Client: A lysine on the target, a Mor transcription activator family protein from Romboutsia sedimentorum, sits between aspartates of my antibody Fv's light chain. I want to understand the site around it.

The target is: MRNFKYCLSDIPKQHRELASLLGVDLYIKFCNLYGGSNIYIPTIKTLNNYARKDNIIAMSEDGHTVKEIAREFDLSTNYIRYILKKNLAD

The starting Fv is: VH: EVQLVESGGGLVQPGGSLRLSCAASGFTFSNYAMHWVRQAPGKGLEWVSAIYGRRGNTYYADSVKGRFTISRDNSKNTLYLQMNSLRAEDTAVYYCARDGSSGGDIEGIFAVWGQGTLVTVSS VL: DIQMTQSPSSLSASVGDRVTITCQASQDIYDALNWYQQKPGKAPKLLIYDANKLQTGVPSRFSGSGSGTDFTFTISSLQPEDIATYYCQQDFRLPLTFGQGTKVEIK

Predicted starting complex, target first:
């Protein structure tokens, strides 16, 4: 089974776009790992929320001001200061 | 009382070096980013450099990058500016200023200034 | 870099006059604007921060307004001790930048 070569037309129609994006070999590897399961694909907004604290810290280290960061993330300057102060204490 | 006192200014030839100091008192020095701001005689104010309170990240105006080095010694409550390869256009009164943010980050509001120290770069 | 342009470069007014100084940023800085007073031989003194907030201990005749790119500083009734040069300064983005200054004199 591992040496069986698949082409795009072997992929179920509803997944051909995904297999084309990933490449057939990577799609088959994904099927080997997760076949028969349900997997939620998060939005980019959700991923950005998880990374928000790290991105705030990175912008500060790059020399962006508290006001600039607050505008980038649509947050208050007080919250940005809280994040940055907490990071120093950690 | 909150105080900043600069020292180390003087007359120097082009290409020379000077080290400025700013002694801080009356507040927790390590909690605040610190800045150097300069003013050429008869001219306006120019931001020069900043340093974070604890992390020590540094930032410079393009006009001084590669020639000036800001540093601090939190154990001595002292801010420094090492100025190398000095040019005539570096002639100014140099002020140290405390950043408004008590978190050690850059807010850029300056309520606390030193009295300034004059640097003259002349042949 | 964000350029700050003050107007006028100088003005003369009588004691009791209303004085207005304008400051324009080359791009949107929201409310990230501060005003300083500087007397000869002295360090700048913060008067107004965040465009319109009065610094502690500063007389109420001083005020600021505006947002975005256009800002105004006002002395409602000029006093003899207000003879100084006034600077606007943006704190939205490094490098921090100042206006060229406005010299205020008494007639």

Consultant: Every structure here, and the effect of every mutation, is inferred from computed predictions rather than measured. Numbering runs sequentially along each chain, not by an antibody scheme.

Your lysine is K67, salt-bridged to light-chain D50 and D91. The light chain also meets target E68 and R71, while the heavy chain covers target S60 to V66 and the helix bearing R81, L84 and L88. Each candidate is compared with the template, meaning the best design so far.

Client: Does light-chain D to R at position 31, with A to L at position 32, enhance affinity?

Consultant: No, predicted affinity is greatly diminished. Light-chain A32 rests against target K67, and D31 grazes target K67 and R71. The candidate cannot be placed reliably, so its contacts are unknown. Leucine may crowd the lysine, or arginine may be repelled by this positive patch.

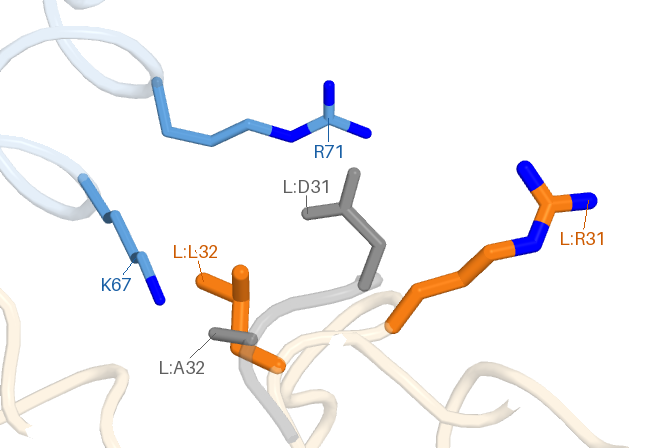
Light-chain D to R at position 31 and A to L at position 32, with old side chains gray, new ones orange, and target K67 and R71 blue. Each close-up shows one of several predicted models, with close polar atoms joined by dashes; only those that persist from model to model count as bonds in the text.

Client: Any binding penalty from heavy-chain Y to E at position 59 with light-chain L to I at position 94?

Consultant: None is predicted, and no bonus either. Heavy-chain Y59 hydrogen-bonds to the target backbone at S60, E61 and G63, whereas glutamate merely lies against G63. The light-chain isoleucine keeps leucine's contact with target G63 and adds T65. Those hydrogen bonds seem dispensable, unless the isoleucine compensates.

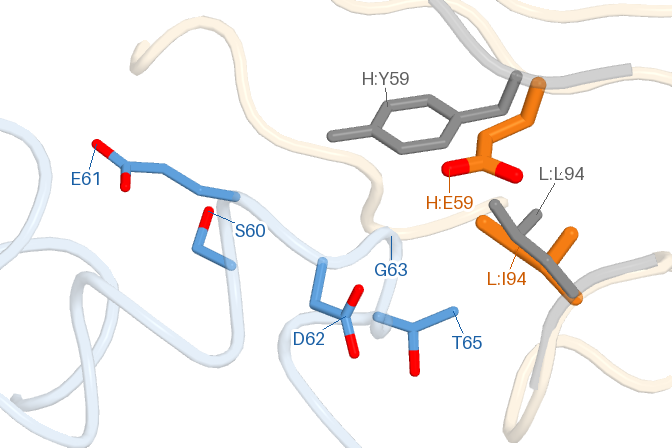
Heavy-chain Y to E at position 59 and light-chain L to I at position 94, with target S60 to G63 and T65.

Client: Characterise the effect of light-chain F to L at position 92.

Consultant: Unfavourable: modelled binding suffers. Light-chain F92 lies across target K67, E68 and R71, and its backbone hydrogen-bonds to target T65. Leucine yields no dependable arrangement of the complex. A broad ring probably covers the carbon stems of those charged side chains better.

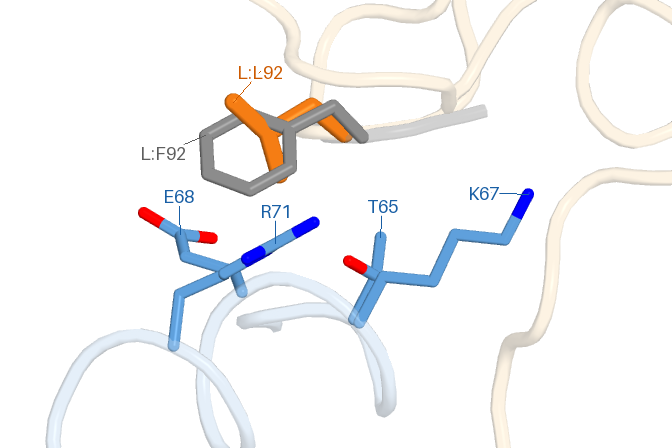
Light-chain F to L at position 92, with target T65, K67, E68 and R71.

Client: Is affinity enhanced by light-chain F to S at position 92 plus R to G at position 93?

Consultant: No, it is predicted to fall sharply. The ring goes, along with the arginine that pairs with target E68, and the Fv's placement becomes uncertain. Lost packing, lost charge and a floppier CDR-L3 could all contribute.

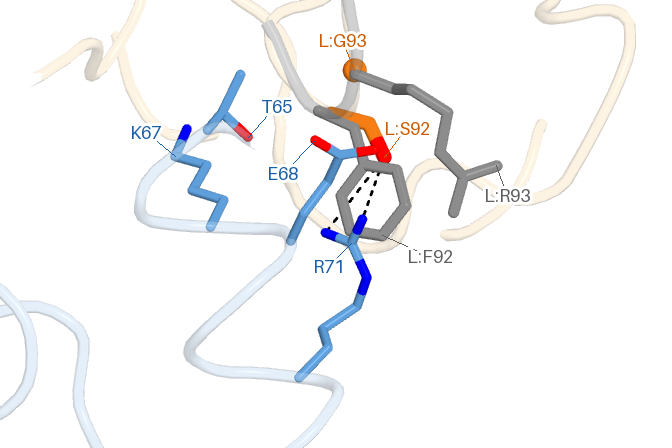
Light-chain F to S at position 92 and R to G at position 93, with target K67, E68 and R71.

Client: Is there a penalty for heavy-chain I to Q at position 106 with light-chain D to L at position 91?

Consultant: Neither penalty nor bonus is expected. Glutamine preserves isoleucine's backbone hydrogen bond to target V66. Leucine gives up the salt bridge to target K67 but still touches it, and light-chain D31 now pairs with that lysine, which may offset the loss.

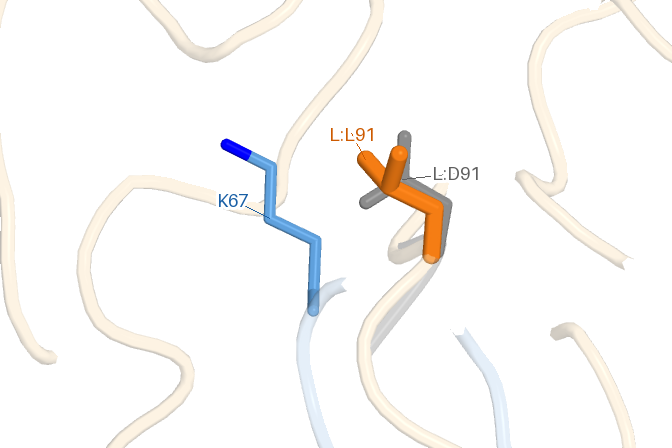
Light-chain D to L at position 91, with target K67.

Client: How would you characterise heavy-chain D to F at position 105?

Consultant: Favourable: predicted binding improves greatly, and this becomes the template. Aspartate at this CDR-H3 position touches target V66 and L84; phenylalanine keeps both and reaches target R81 and K85. Valine, leucine and the stems of those basic residues offer a greasy surface, which likely suits a ring better than a charge that must shed water. Nearby, heavy-chain S102 gains a hydrogen bond to target K85.

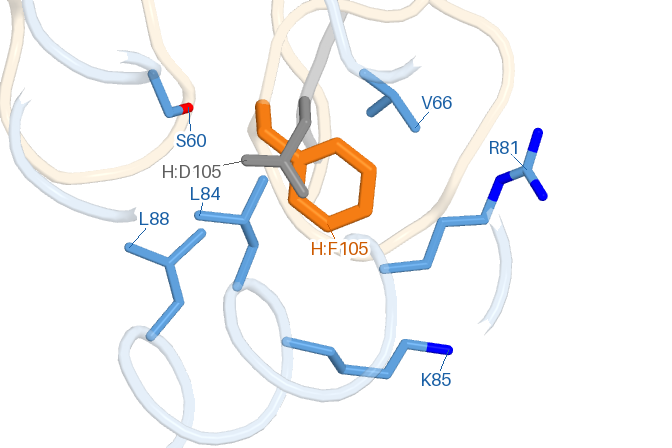
Heavy-chain D to F at position 105, with target V66, R81, L84 and K85.

Client: Does heavy-chain F to N at position 105, with light-chain F to W at position 92, enhance affinity over that template?

Consultant: No, computed affinity is much diminished, and no trustworthy binding geometry emerges. Asparagine presumably forfeits the ring's packing around target V66 and L84. Tryptophan might also fit poorly against target K67, E68 and R71, but its share cannot be separated.

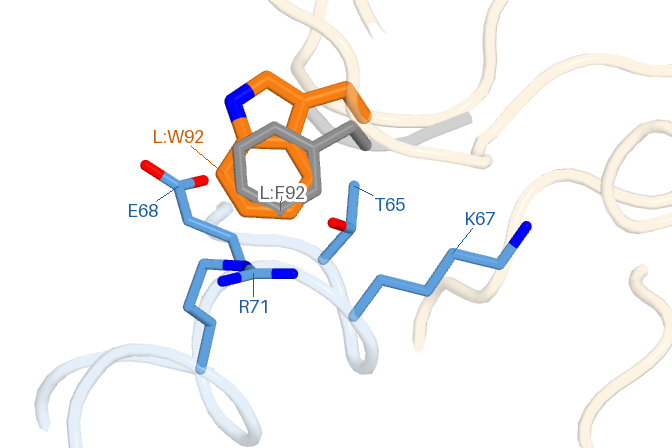
Light-chain F to W at position 92, with target T65, K67, E68 and R71.

Client: Any penalty from heavy-chain N to S at position 31 and R to K at position 55?

Consultant: None; it's a predicted bonus, and both mutations join the template. Serine brushes target L88, where asparagine has no stable contact. Lysine, however, loses arginine's salt bridge to target E61, and heavy-chain S102 loses its bond to target K85. The contacts don't explain this gain, and neither mutation can be credited alone.

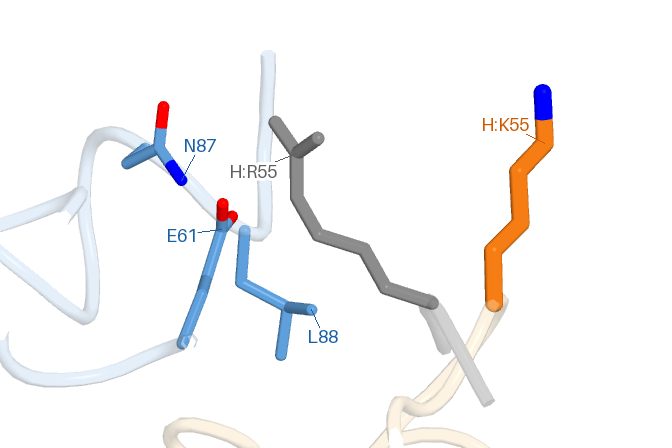
Heavy-chain R to K at position 55, with target E61, N87 and L88.

Client: What is the effect of heavy-chain I to D at position 106?

Consultant: Strongly unfavourable: modelled binding suffers badly. The backbone hydrogen bond to target V66 disappears, leaving aspartate only skimming T65 and V66. Heavy-chain Y52 also lets go of target S60 and E61. Since glutamine keeps that backbone bond, I suspect the short, charged side chain displaces the loop.

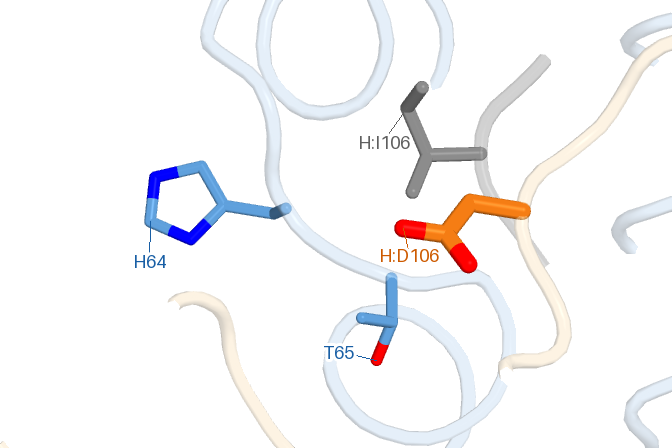
Heavy-chain I to D at position 106, with target H64 and T65.

Client: Does affinity rise with heavy-chain S to N at position 31 and F to D at position 105?

Consultant: No, the prediction drops steeply. Both mutations restore starting residues. Asparagine loses the faint touch on target L88, and aspartate keeps target V66 and L84 but no longer reaches R81 and K85. Given the large effect of position 105 on its own, the missing ring is the likelier cause.

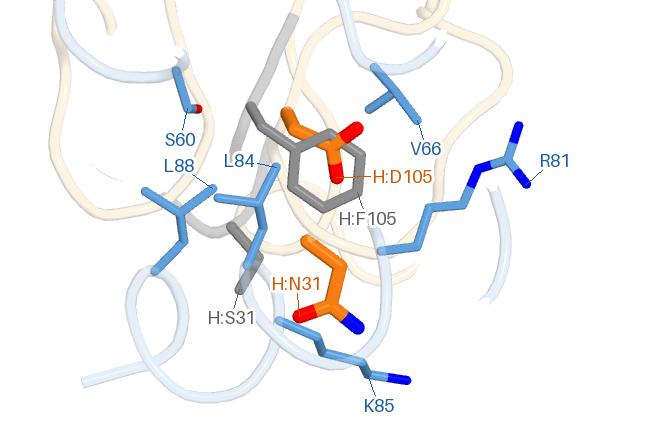
Heavy-chain F to D at position 105 and S to N at position 31, with target V66, R81, L84, K85 and L88.

Client: Does light-chain Y to P at position 30 carry a penalty?

Consultant: None is computed, nor any bonus, so the template stands. Proline leans on target R71 as tyrosine does, and light-chain D28 gains a salt bridge to that arginine. An aromatic ring appears optional here.

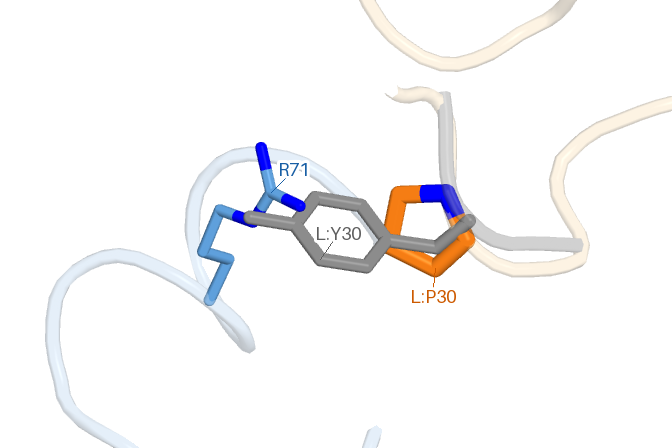
Light-chain Y to P at position 30, with target R71.

Client: Characterise light-chain Y to W at position 30 together with D to E at position 50.

Consultant: Neutral: predicted binding is essentially unaltered. Tryptophan maintains the contact with target R71. The longer glutamate still touches target K67, but its salt bridge moves from there to target R81, plausibly an even trade.

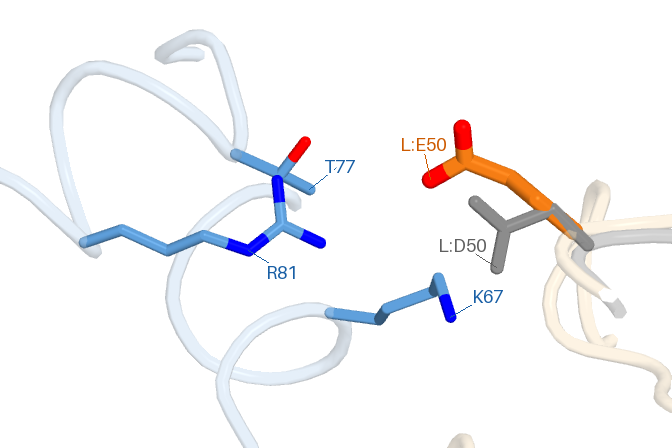
Light-chain D to E at position 50, with target K67, T77 and R81.

Client: Do heavy-chain N to M at position 57 and S to T at position 101 enhance affinity?

Consultant: No, expected affinity is comparable. Methionine replaces asparagine's hydrogen bond to the backbone of target E61 with packing against the same residue. Threonine loses serine's marginal contact with target K85, which probably contributes little.

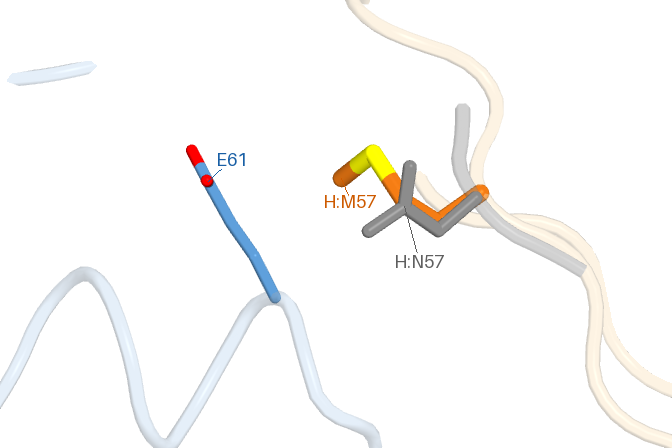
Heavy-chain N to M at position 57, with target E61.

Client: Any penalty from heavy-chain G to S at position 104?

Consultant: Yes, a predicted penalty. Both residues only graze target L88, so the contacts offer no explanation. Glycine can adopt backbone angles that are costly for other residues, and that freedom may help seat neighbouring heavy-chain F105.

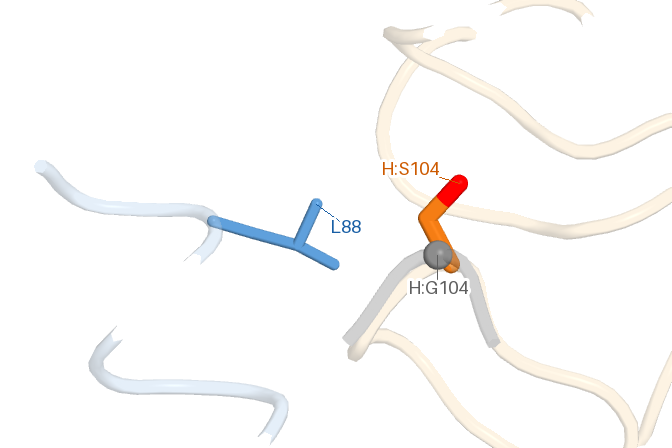
Heavy-chain G to S at position 104, with target L88.

Client: How does light-chain R to Y at position 93 affect binding?

Consultant: Unfavourably: computed binding suffers. Tyrosine still lies against target E68 but cannot form arginine's salt bridge. With the packing retained, the charge pairing looks like the valuable part.

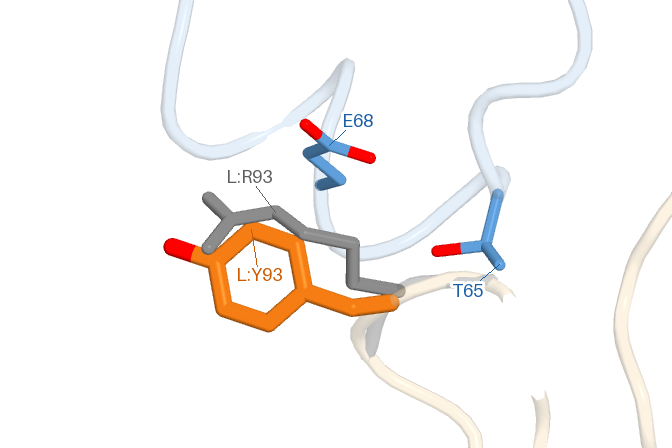
Light-chain R to Y at position 93, with target T65 and E68.

Client: Does the candidate with heavy-chain S to W at position 102 show enhanced affinity?

Consultant: No, it is predicted to be comparable. Serine hardly reaches target K85 and L88, while tryptophan settles against both. The added contact brings no clear return, perhaps because it stays partly exposed to water.

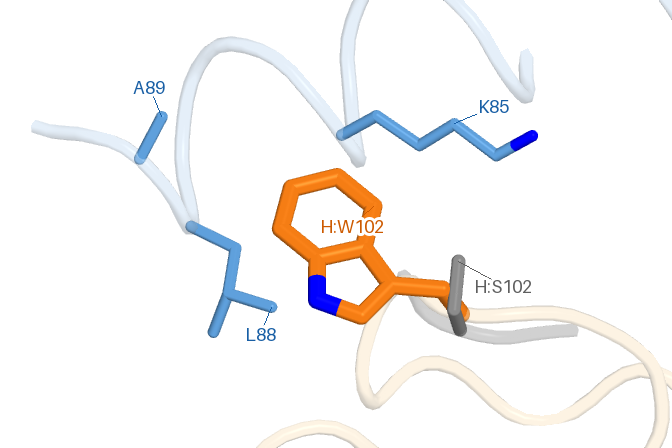
Heavy-chain S to W at position 102, with target K85, L88 and A89.

Client: Is there a penalty for heavy-chain F to Q at position 105 with I to N at position 106?

Consultant: Yes, a large one is predicted. Glutamine touches target V66 and L84 but misses R81 and K85, just as aspartate does. Asparagine keeps the backbone bond to target V66 and adds contact with T65, while heavy-chain Y52 loses target S60. Removing the ring is the likeliest cause, though asparagine may contribute.

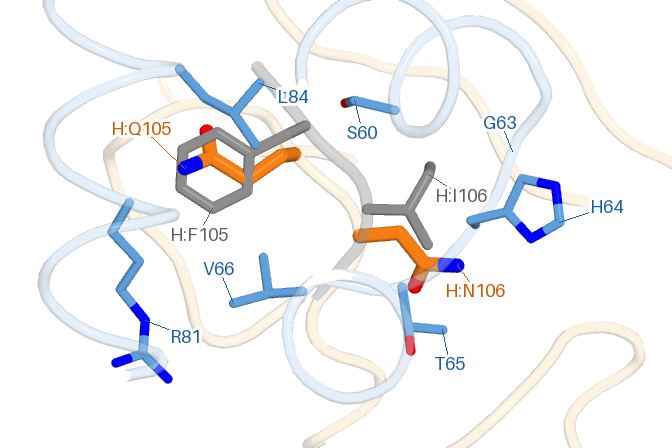
Heavy-chain F to Q at position 105 and I to N at position 106, with target T65, V66, R81 and L84.

Client: Characterise heavy-chain G to Q at position 103 with light-chain L to I at position 94.

Consultant: Unfavourable: modelled binding weakens. Glycine skims target L84, K85 and L88; glutamine presses on K85, and heavy-chain F105 loses its own contact there. The light-chain isoleucine touches target G63 as leucine does and also appears in a neutral candidate, so I suspect glutamine disturbs the ring's seat.

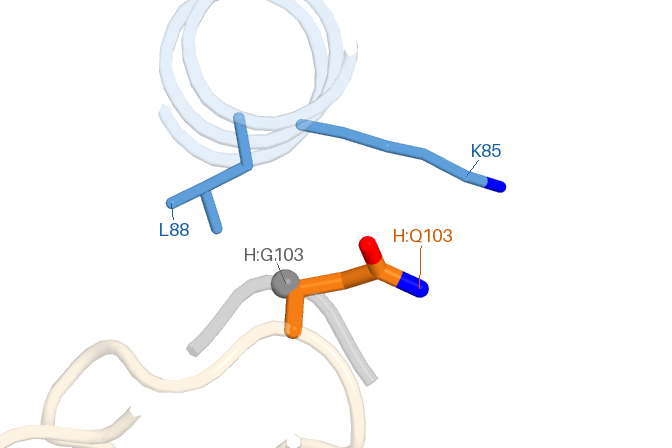
Heavy-chain G to Q at position 103, with target K85 and L88.

Client: Which design comes out best overall?

Consultant: The template carrying heavy-chain D to F at position 105, N to S at position 31 and R to K at position 55, with the light chain unchanged. It is predicted to bind far better than the starting Fv, although confidence in its interface is only moderate.

Its sequence is: VH: EVQLVESGGGLVQPGGSLRLSCAASGFTFSSYAMHWVRQAPGKGLEWVSAIYGRKGNTYYADSVKGRFTISRDNSKNTLYLQMNSLRAEDTAVYYCARDGSSGGFIEGIFAVWGQGTLVTVSS VL: DIQMTQSPSSLSASVGDRVTITCQASQDIYDALNWYQQKPGKAPKLLIYDANKLQTGVPSRFSGSGSGTDFTFTISSLQPEDIATYYCQQDFRLPLTFGQGTKVEIK

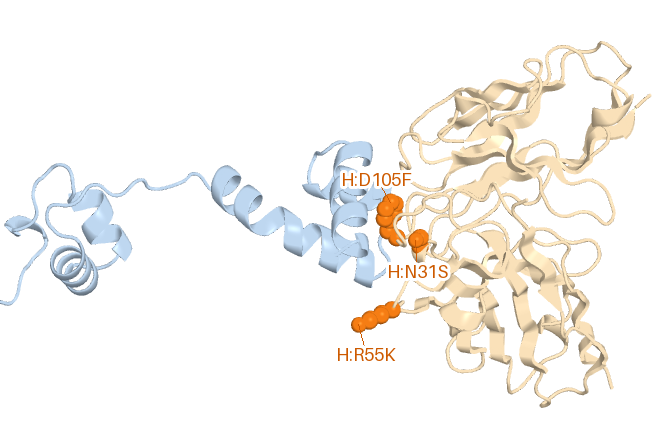
The whole final complex, with the target pale blue, the binder pale orange and side chains that differ from the start as orange spheres.

Client: So what does this target want from a binder?

Consultant: Above all, the predictions favour phenylalanine at heavy-chain position 105, spanning target V66, R81, L84 and K85. Around it they favour glycine at heavy-chain 104, probably also at 103, and a residue at 106 that preserves the backbone bond to target V66. Heavy-chain S31 and K55 are supported only as a pair.

On the light chain they favour F92 across target K67, E68 and R71, and the positive R93 against target E68. Acidic partners for target K67 persist in the tolerated candidates, though which residue supplies the charge can vary. Light-chain positions 30 and 94 and heavy-chain positions 57, 59, 101 and 102 appear to have some latitude.

The predictions argue against polar or acidic residues at heavy-chain 105, aspartate at heavy-chain 106, and giving up the ring or the charge at light-chain 92 and 93. They also disfavour adding positive charge and bulk together at light-chain 31 and 32, beside the target's K67.